An aspartate sits in a loop of the bacterial SsrA-binding protein, flanked by histidine and proline, and offers its negative charge to an antibody Fv.

Target sequence: MEIVATNKKARFNYEIIEKIESGISLKGTEVKSVRNKNVSIGESYAQIKENEVFLHNLHISPYEQGNRENHDPVRVRKLLLHKQEIKKLVSKIQLKGLSLVPLSIYLRKGKVKIELAVGRGKRLVDKRESIKKRTIEREISRIVKK

Starting Fv: VH: QVQLQESGPGLVKPSETLSLTCTVSGFSFDDSSNHWVRQAPGKGLEWLGVIYYNGFTYYNTPFTSRLTISVDTSKNQFSLKLSSVTAADTAVYYCARFSGSSGYHWGQGTLVTVSS VL: EIVLTQSPDFQSVTPKEKVTITCRASQSVKNGLHWYQQKPDQSPKLLIKHAKKLESGIPSRFSGSGSGTDFTLTINSLEAEDAATYYCQQVFTSLRTFGQGTKLEIK

Folding the sequences together gives this model.
């Protein structure tokens, strides 16, 4: 497994409840650009429409050795999940203010995958507590290593 | 050869809905995006919104409550409706289409005047 | 929203001289930036795509450079026909934005 890009904003803005692996429908030039790590996932979001999952604002740069008009870098892309998985996600995001959040894009067994999560938006108080917890954990780690 | 042509009324009364159609000729691709851009007299370009091949739309923030972009793939057309217009909506309206294989193509533009 | 700020707003230029126009983005757009030329009463015309790729049919005196937040359009030997307004556009996200424009006039 090789991580290509991570969505750093997602873990700051959301409490991650559950994760699922998804395929993604890509053009050949997009796969080549992803393998070259010419991709940005930080502005992306996932949306369910008509029992399918779509990934918005995934930026995949044009592949330089390909056709100059080879793909729209920010086109809306379909994610590949089993129907049972999609039904489960629909049920979860309808409840309790949960959202579907893309976390990373990676290569597994030569194929491009998206790490999706069911997440809950963090309040300002929760974000401060997350920062405080990491600070405390860092200080404890320094003490133990002595 | 891809060509785009805007059509619709050149004069619209305040508070009514501005309605334009862009006709695309030459070919049709499933993987395309269809844009509306306007330019008020003497002003810069203002991107209004886009509709993708799968029906998803994005609208520029000031227009989210008034703007609808739609597509009719059987006629190779996409349309703009802008409700509750005022004199500030007077502009040249351009349609544009992007396809990964054919690039960007712009219409000639059509002037729409909002006046009582 | 990603804001694009061009500089200068206006420039009076002499033929055969080198002209540079800048575009600064409020956040990184990597190479997702296009440059357009617009002459009076005409549709915008794409010059440079993806920061630095010259569009087919555009004269080689036009070039683009930069990435991230700072971008430059260069006209290496200005011709009279290059008098026009120039716009940058970010295409890094689905919600596109244009710069405010830079008008070039001939002295």
């Amino acid at each position: 497994m090789e991580i290509v890009a991570t969505n750093k904003k997602a873990r700051f803005n959301y409490e991650i409840i559950e994760k699922i692996e998804s395929g993604i429908s890509l053009k050949g030039t997009e796969v080549k650009s992803v393998r070259n790590k010419n991709v940005s996932i930080g502005e992306s979001y996932a949306q369910i429409k008509e029992n399918e999952v779509f990934l918005h604002n995934l930026h995949i740069s044009p592949y330089e050795q390909g056709n100059r008009e080879n793909h729209d870098p920010v086109r809306v892309r379909k994610l590949l999940l089993h129907k049972q998985e999609i039904k489960k996600l629909v049920s979860k995001i309808q409840l309790k203010g949960l959202s579907l959040v893309p976390l990373s894009i990676y290569l597994r067994k030569g194929k491009v995958k998206i790490e999706l999560a069911v997440g809950r938006g963090k309040r300002l108080v929760d974000k401060r507590e997350s920062i405080k917890k990491r600070t405390i954990e860092r200080e404890i780690s320094r003490i133990v290593k002595k | 050869q891809v060509q785009l042509q805007e059509s619709g009324p050149g004069l619209v009364k305040p508070s009514e809905t501005l309605s334009l159609t862009c006709t695309v000729s030459g070919f049709s691709f499933d993987d395309s995006s269809n844009h509306w851009v306007r330019q008020a007299p003497g002003k810069g370009l203002e991107w209004l919104g886009v509709i993708y091949y799968n029906g998803f739309t994005y609208y520029n923030t000031p227009f989210t409550s008034r703007l609808t972009i739609s597509v009719d793939t059987s006629k190779n057309q996409f349309s703009l409706k802008l409700s509750s217009v005022t004199a500030a909506d007077t502009a040249v309206y351009y349609c544009a289409r992007f396809s990964g294989s054919s690039g960007y193509h712009w219409g000639q533009g059509t002037l729409v005047t909002v006046s009582s | 929203e990603i804001v694009l700020t061009q500089s200068p707003d206006f420039q009076s230029v002499t033929p055969k001289e080198k002209v540079t126009i800048t575009c600064r983005a409020s956040q990184s757009v990597k190479n997702g930036l296009h440059w357009y030329q617009q002459k009076p009463d005409q549709s915008p015309k794409l010059l440079i795509k993806h920061a630095k790729k010259l569009e087919s049919g555009i004269p080689s005196r036009f070039s683009g450079s930069g990435s991230g937040t700072d971008f430059t359009l260069t006209i290496n030997s200005l011709e009279a026909e290059d008098a026009a307004t120039y716009y940058c556009q970010q295409v890094f996200t689905s919600l596109r934005t244009f710069g405010q424009g830079t008008k070039l006039e001939i002295k």

All structures and outcomes here are computed, and none has been tested experimentally. Numbering is sequential along each chain, not by an antibody scheme.

That aspartate, Asp72, pairs with light-chain Arg96, while heavy-chain CDR-H2 lays aromatic side chains against the target's strands. Each mutant is made from the working design, the best so far, and compared with it.

Scoring light-chain T93F suggests far poorer binding. Thr93 in CDR-L3 rests against target Glu43, whereas the mutant cannot be placed reliably on the target. A phenyl ring may be too bulky here, and threonine stays.

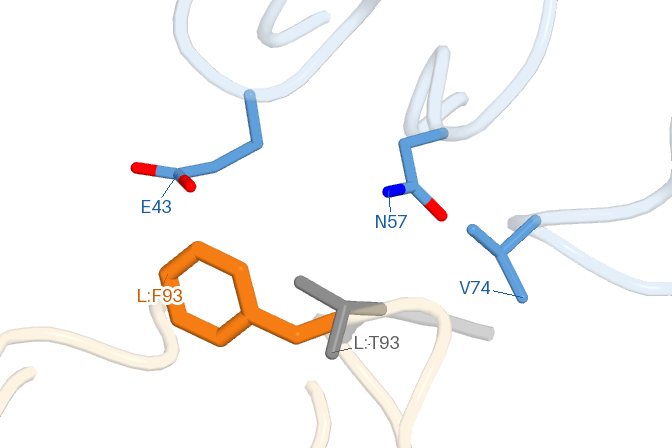
Light-chain T93F is overlaid on the earlier pose near target Glu43, Asn57 and Val74, with the old side chain gray, the new orange and the target blue. The close-ups each come from a single predicted structure, whose polar contacts are dashed; the discussion ignores those that don't recur across predictions.

Per the model, combining heavy-chain Y58E, G100A and G103R probably impairs recognition severely. Tyr58 in CDR-H2 packs against and hydrogen-bonds to target Tyr45 and His56. In CDR-H3, Gly100 bonds backbone to backbone with target Asn70, and Gly103 has no steady partner. Losing the tyrosine is a plausible cost, but with three substitutions and no dependable pose, the cause is unresolved. All are dropped.

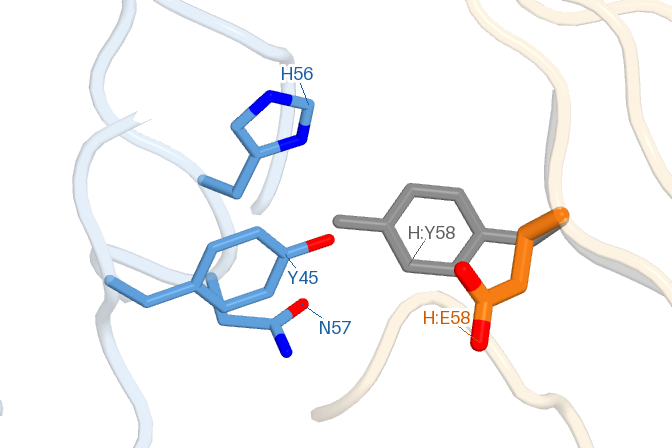
Heavy-chain Y58E is overlaid on the earlier pose near target Tyr45, His56 and Asn57.

Probably, light-chain V91A with S94T leaves the Fv binding much less tightly. CDR-L3 position 91 only grazes target His59 and Val74 either way. Thr94 keeps serine's backbone hydrogen bond to target Asn57 but loses the side-chain one. The pose shifts, parting heavy-chain Phe56 from target Gln47 and breaking the bond from heavy-chain Tyr58 to target Tyr45. The pair is discarded.

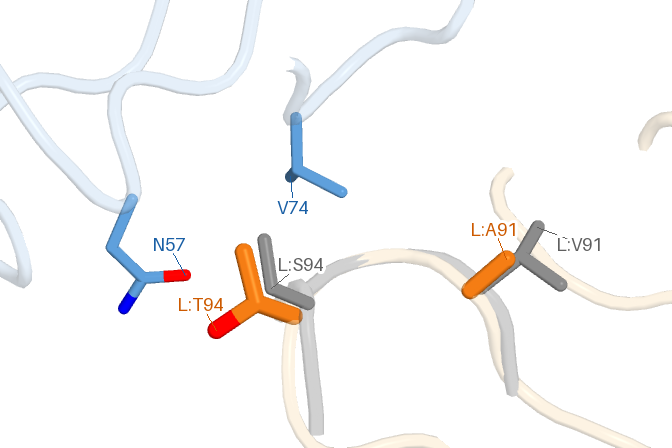
Light-chain S94T and V91A appear with target Asn57 and Val74.

With light-chain Q27H, K30T and F92W, predicted binding goes down. In CDR-L1, His27 loses glutamine's hydrogen bond to target Glu43, and Thr30 loses lysine's faint contact with target Val39 and Ser40. Trp92 covers target Ser40 and His59 as phenylalanine does, while heavy-chain Phe56 leaves target Gln47. The larger ring apparently cannot offset these losses, and none of the three is kept.

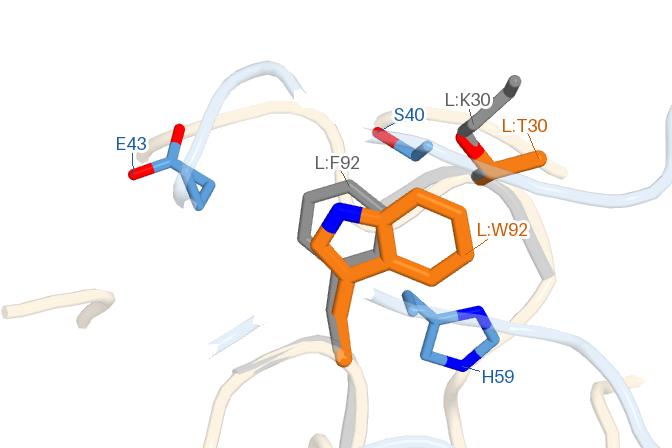
Light-chain F92W and K30T appear with target Ser40, Glu43 and His59.

Light-chain K30R leaves the modelled hold on the target tighter. Arginine preserves the positive charge and, like lysine, only brushes target Val39 and Ser40. Light-chain Phe92 gains packing against target Glu43, so the benefit may be indirect. This mutant becomes the working design.

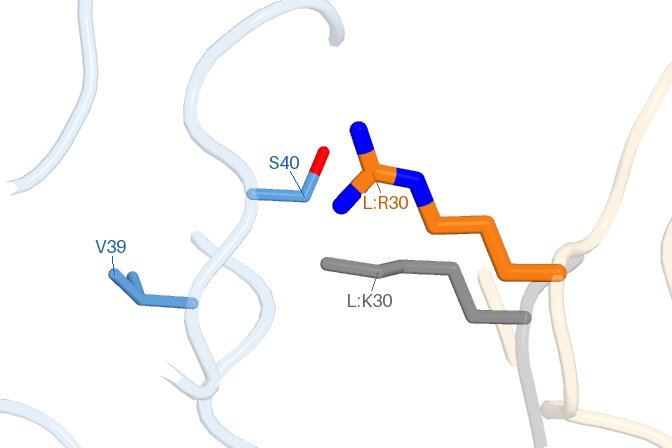
Light-chain K30R appears with target Val39 and Ser40.

Scoring heavy-chain S101G suggests essentially unchanged binding. This CDR-H3 serine skims target Glu69 and Asn70, and glycine skims target Arg68 and Asn70. The hydroxyl seems to contribute little, but with nothing gained, serine stays.

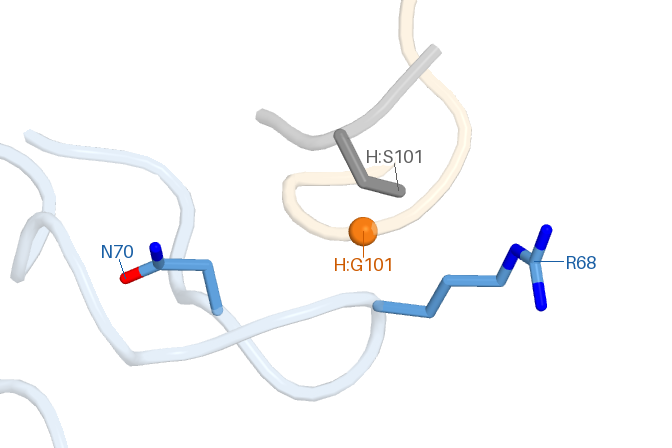
Heavy-chain S101G appears with target Arg68 and Asn70.

Per the model, heavy-chain S101E with light-chain R96E probably weakens recognition greatly. No reliable pose emerges. Replacing light-chain Arg96 removes the salt bridge to target Asp72, and the new glutamates could repel that aspartate and target Glu69. Their effects cannot be separated, and neither is kept.

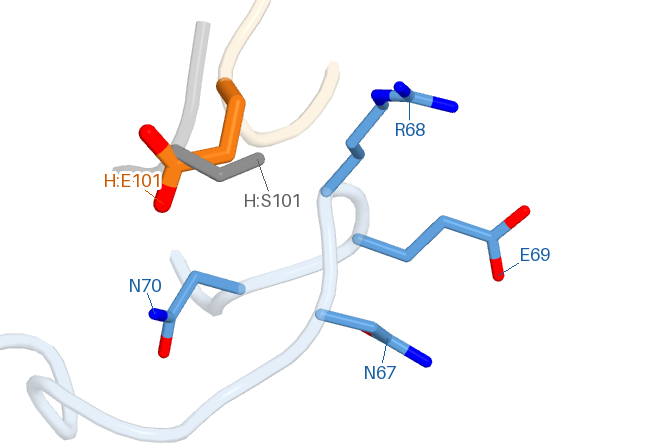
Heavy-chain S101E appears with target Asn67, Arg68, Glu69 and Asn70.

Heavy-chain G100S is expected to leave the Fv binding less tightly. In the working design, Gly100 bonds backbone to backbone with target His71; serine makes only glancing contacts with that loop and target Lys27. Heavy-chain Tyr58 also trades target Tyr45 for Val76. Glycine may allow a closer backbone approach, and it stays.

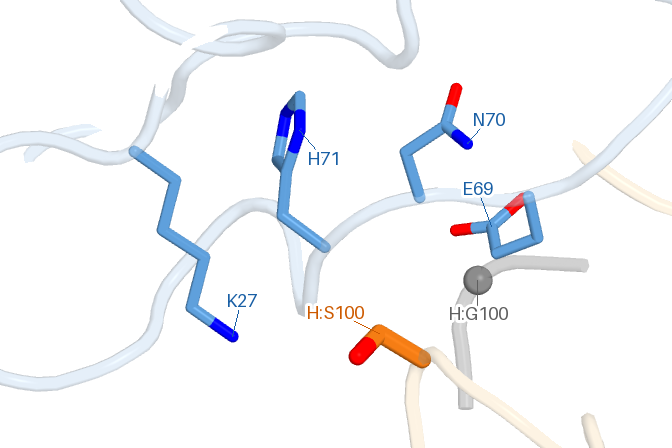
Heavy-chain G100S appears with target Lys27, Glu69, Asn70 and His71.

With heavy-chain S99G and light-chain V91A, computed binding roughly stays put. Heavy-chain position 99 gives up packing and a hydrogen bond with target Glu69 for a slight touch on Asp72, while light-chain position 91 remains marginal. Neither is adopted, but tolerance of V91A here points to light-chain S94T as the likelier cause of the earlier loss.

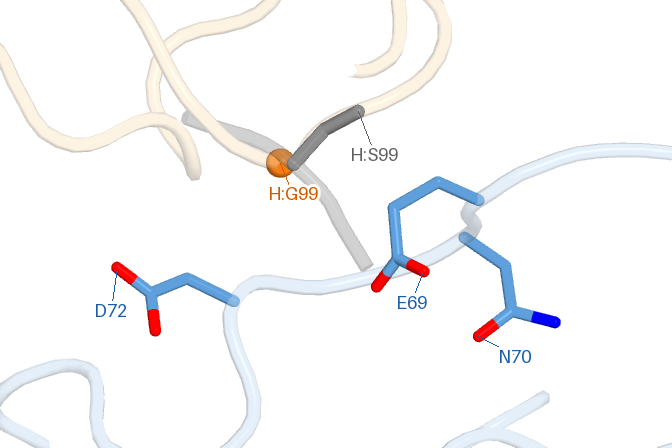
Heavy-chain S99G appears with target Glu69, Asn70 and Asp72.

Heavy-chain Y52I leaves the predicted hold about as it was. Tyr52 in CDR-H2 lies against target Arg75 and Val76 and hydrogen-bonds to the backbone of target Val74. Isoleucine retains only the Val76 contact, suggesting that hydrophobic packing suffices. The working design keeps tyrosine.

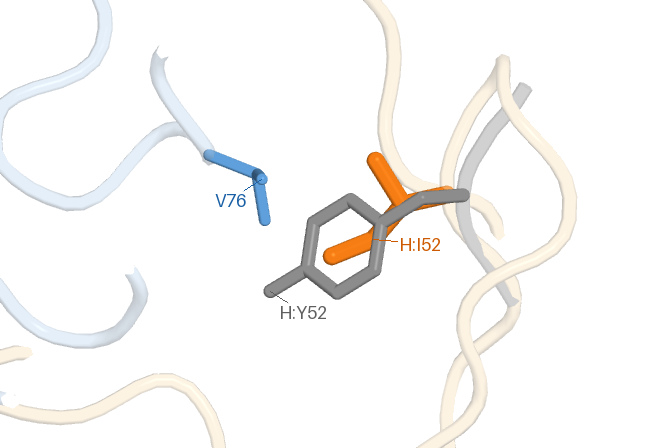
Heavy-chain Y52I appears with target Val76.

Scoring heavy-chain S33R with light-chain R96Y suggests much poorer binding. Both original residues engage target Asp72, Ser33 through a hydrogen bond from CDR-H1 and Arg96 through its salt bridge. The mutant has no trustworthy pose, so an arginine on the other chain apparently cannot replace this arrangement. Both substitutions are dropped.

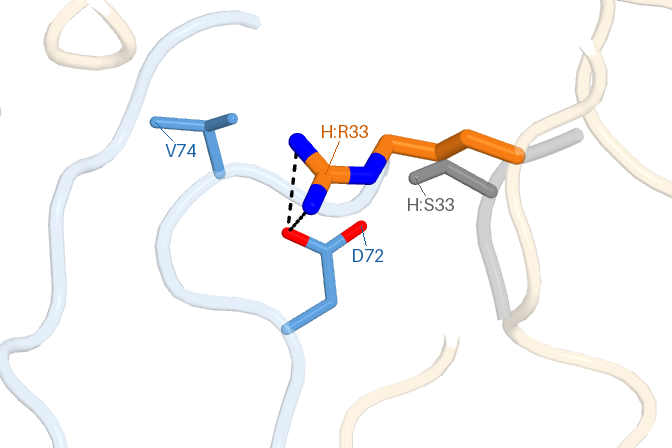
Heavy-chain S33R appears with target Asp72 and Val74.

Per the model, heavy-chain N54Q and G103N with light-chain T93I probably enhance recognition. The longer Gln54 in CDR-H2 keeps a backbone hydrogen bond to target Lys49 and adds a bond to the backbone of target Val76. Heavy-chain position 103 still lacks a steady partner. Light-chain Thr93, by now only grazing target Asn57 and Val74, gives way to an isoleucine that nestles against target Glu43 and Asn57, perhaps fitting where phenylalanine cannot.

Elsewhere, heavy-chain Asp31 gains a salt bridge to target Arg75, while packing is lost between heavy-chain Tyr58 and target His56, and between light-chain Phe92 and target Glu43. No single substitution can be credited, and all three enter the working design.

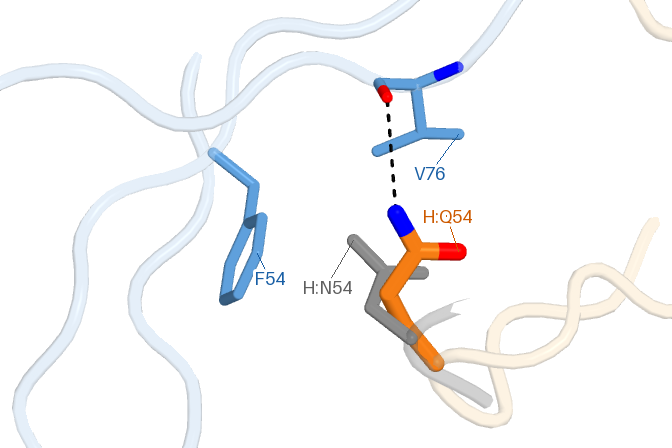
Heavy-chain N54Q appears with target Phe54 and Val76.

Probably, heavy-chain Y52F with light-chain N31D leaves modelled binding about as tight. Phe52 meets target Val76 just as tyrosine does. In CDR-L1, Asp31 turns faint contact with target His59 and Ser61 into a hydrogen bond to Ser61. Despite the new bond, the pair brings no clear gain and is set aside.

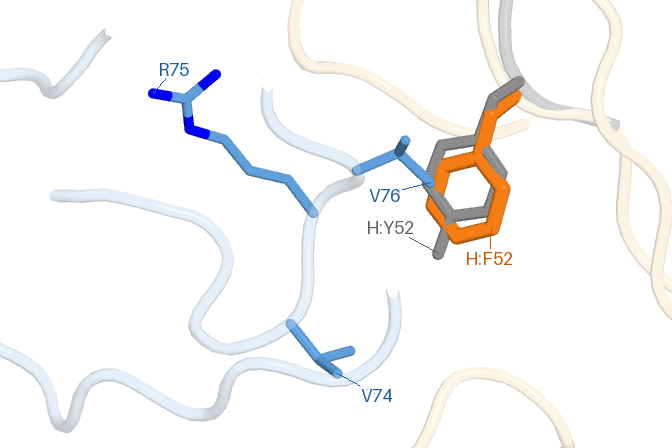
Heavy-chain Y52F appears with target Val74, Arg75 and Val76.

With light-chain N31D and K53I, predicted binding goes up. Asp31 again bonds to target Ser61, whose hydroxyl suits a carboxylate. In CDR-L2, Ile53 exchanges lysine's hydrogen bond to target Asn67 for a slight touch on Pro62. Heavy-chain Tyr58 regains packing against target His56 but loses it against Tyr45, and heavy-chain Gln54 loses its bond to target Lys49. These contacts do not clearly explain the gain, and neither substitution is tested alone. Both are carried forward.

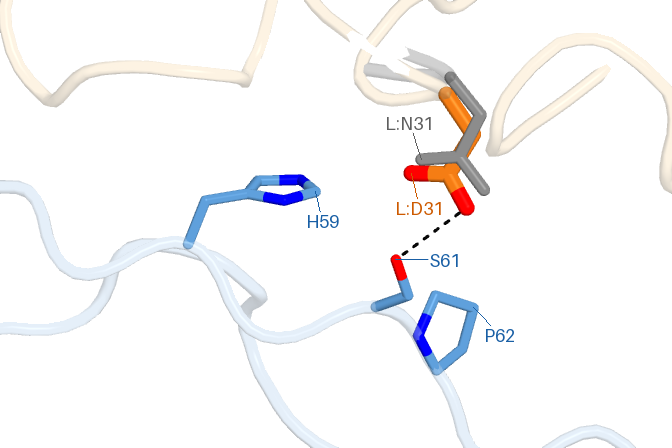
Light-chain N31D appears with target His59, Ser61 and Pro62.

This mutant is the best overall, predicted to bind far better than the starting Fv. It carries heavy-chain N54Q and G103N and light-chain K30R, N31D, K53I and T93I.

Final Fv: VH: QVQLQESGPGLVKPSETLSLTCTVSGFSFDDSSNHWVRQAPGKGLEWLGVIYYQGFTYYNTPFTSRLTISVDTSKNQFSLKLSSVTAADTAVYYCARFSGSSNYHWGQGTLVTVSS VL: EIVLTQSPDFQSVTPKEKVTITCRASQSVRDGLHWYQQKPDQSPKLLIKHAKILESGIPSRFSGSGSGTDFTLTINSLEAEDAATYYCQQVFISLRTFGQGTKLEIK

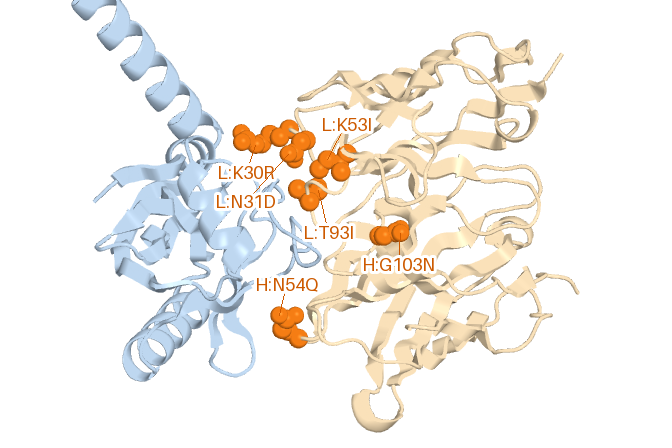
The final complex shows the target in pale blue and the Fv in pale orange, with substituted side chains as orange spheres.

The predictions favor a positive charge at light-chain 96 and a small hydrogen-bonding residue at heavy-chain 33, both facing target Asp72, with glycine at heavy-chain 100 against the same loop. On the target's strands, they favor keeping aromatic heavy-chain Phe56 and Tyr58. Beside target Val76, heavy-chain 52 accepts tyrosine, phenylalanine or isoleucine, and the best design adds glutamine at heavy-chain 54.

Around target Ser40, Glu43, Asn57 and Ser61, the favored light-chain set combines hydrogen-bonding Gln27, Asp31 and Ser94 with packing from Arg30, Phe92 and Ile93. The predictions argue against phenylalanine at light-chain 93, serine at heavy-chain 100, probably threonine at light-chain 94, and combinations that strip target Asp72 of its partners.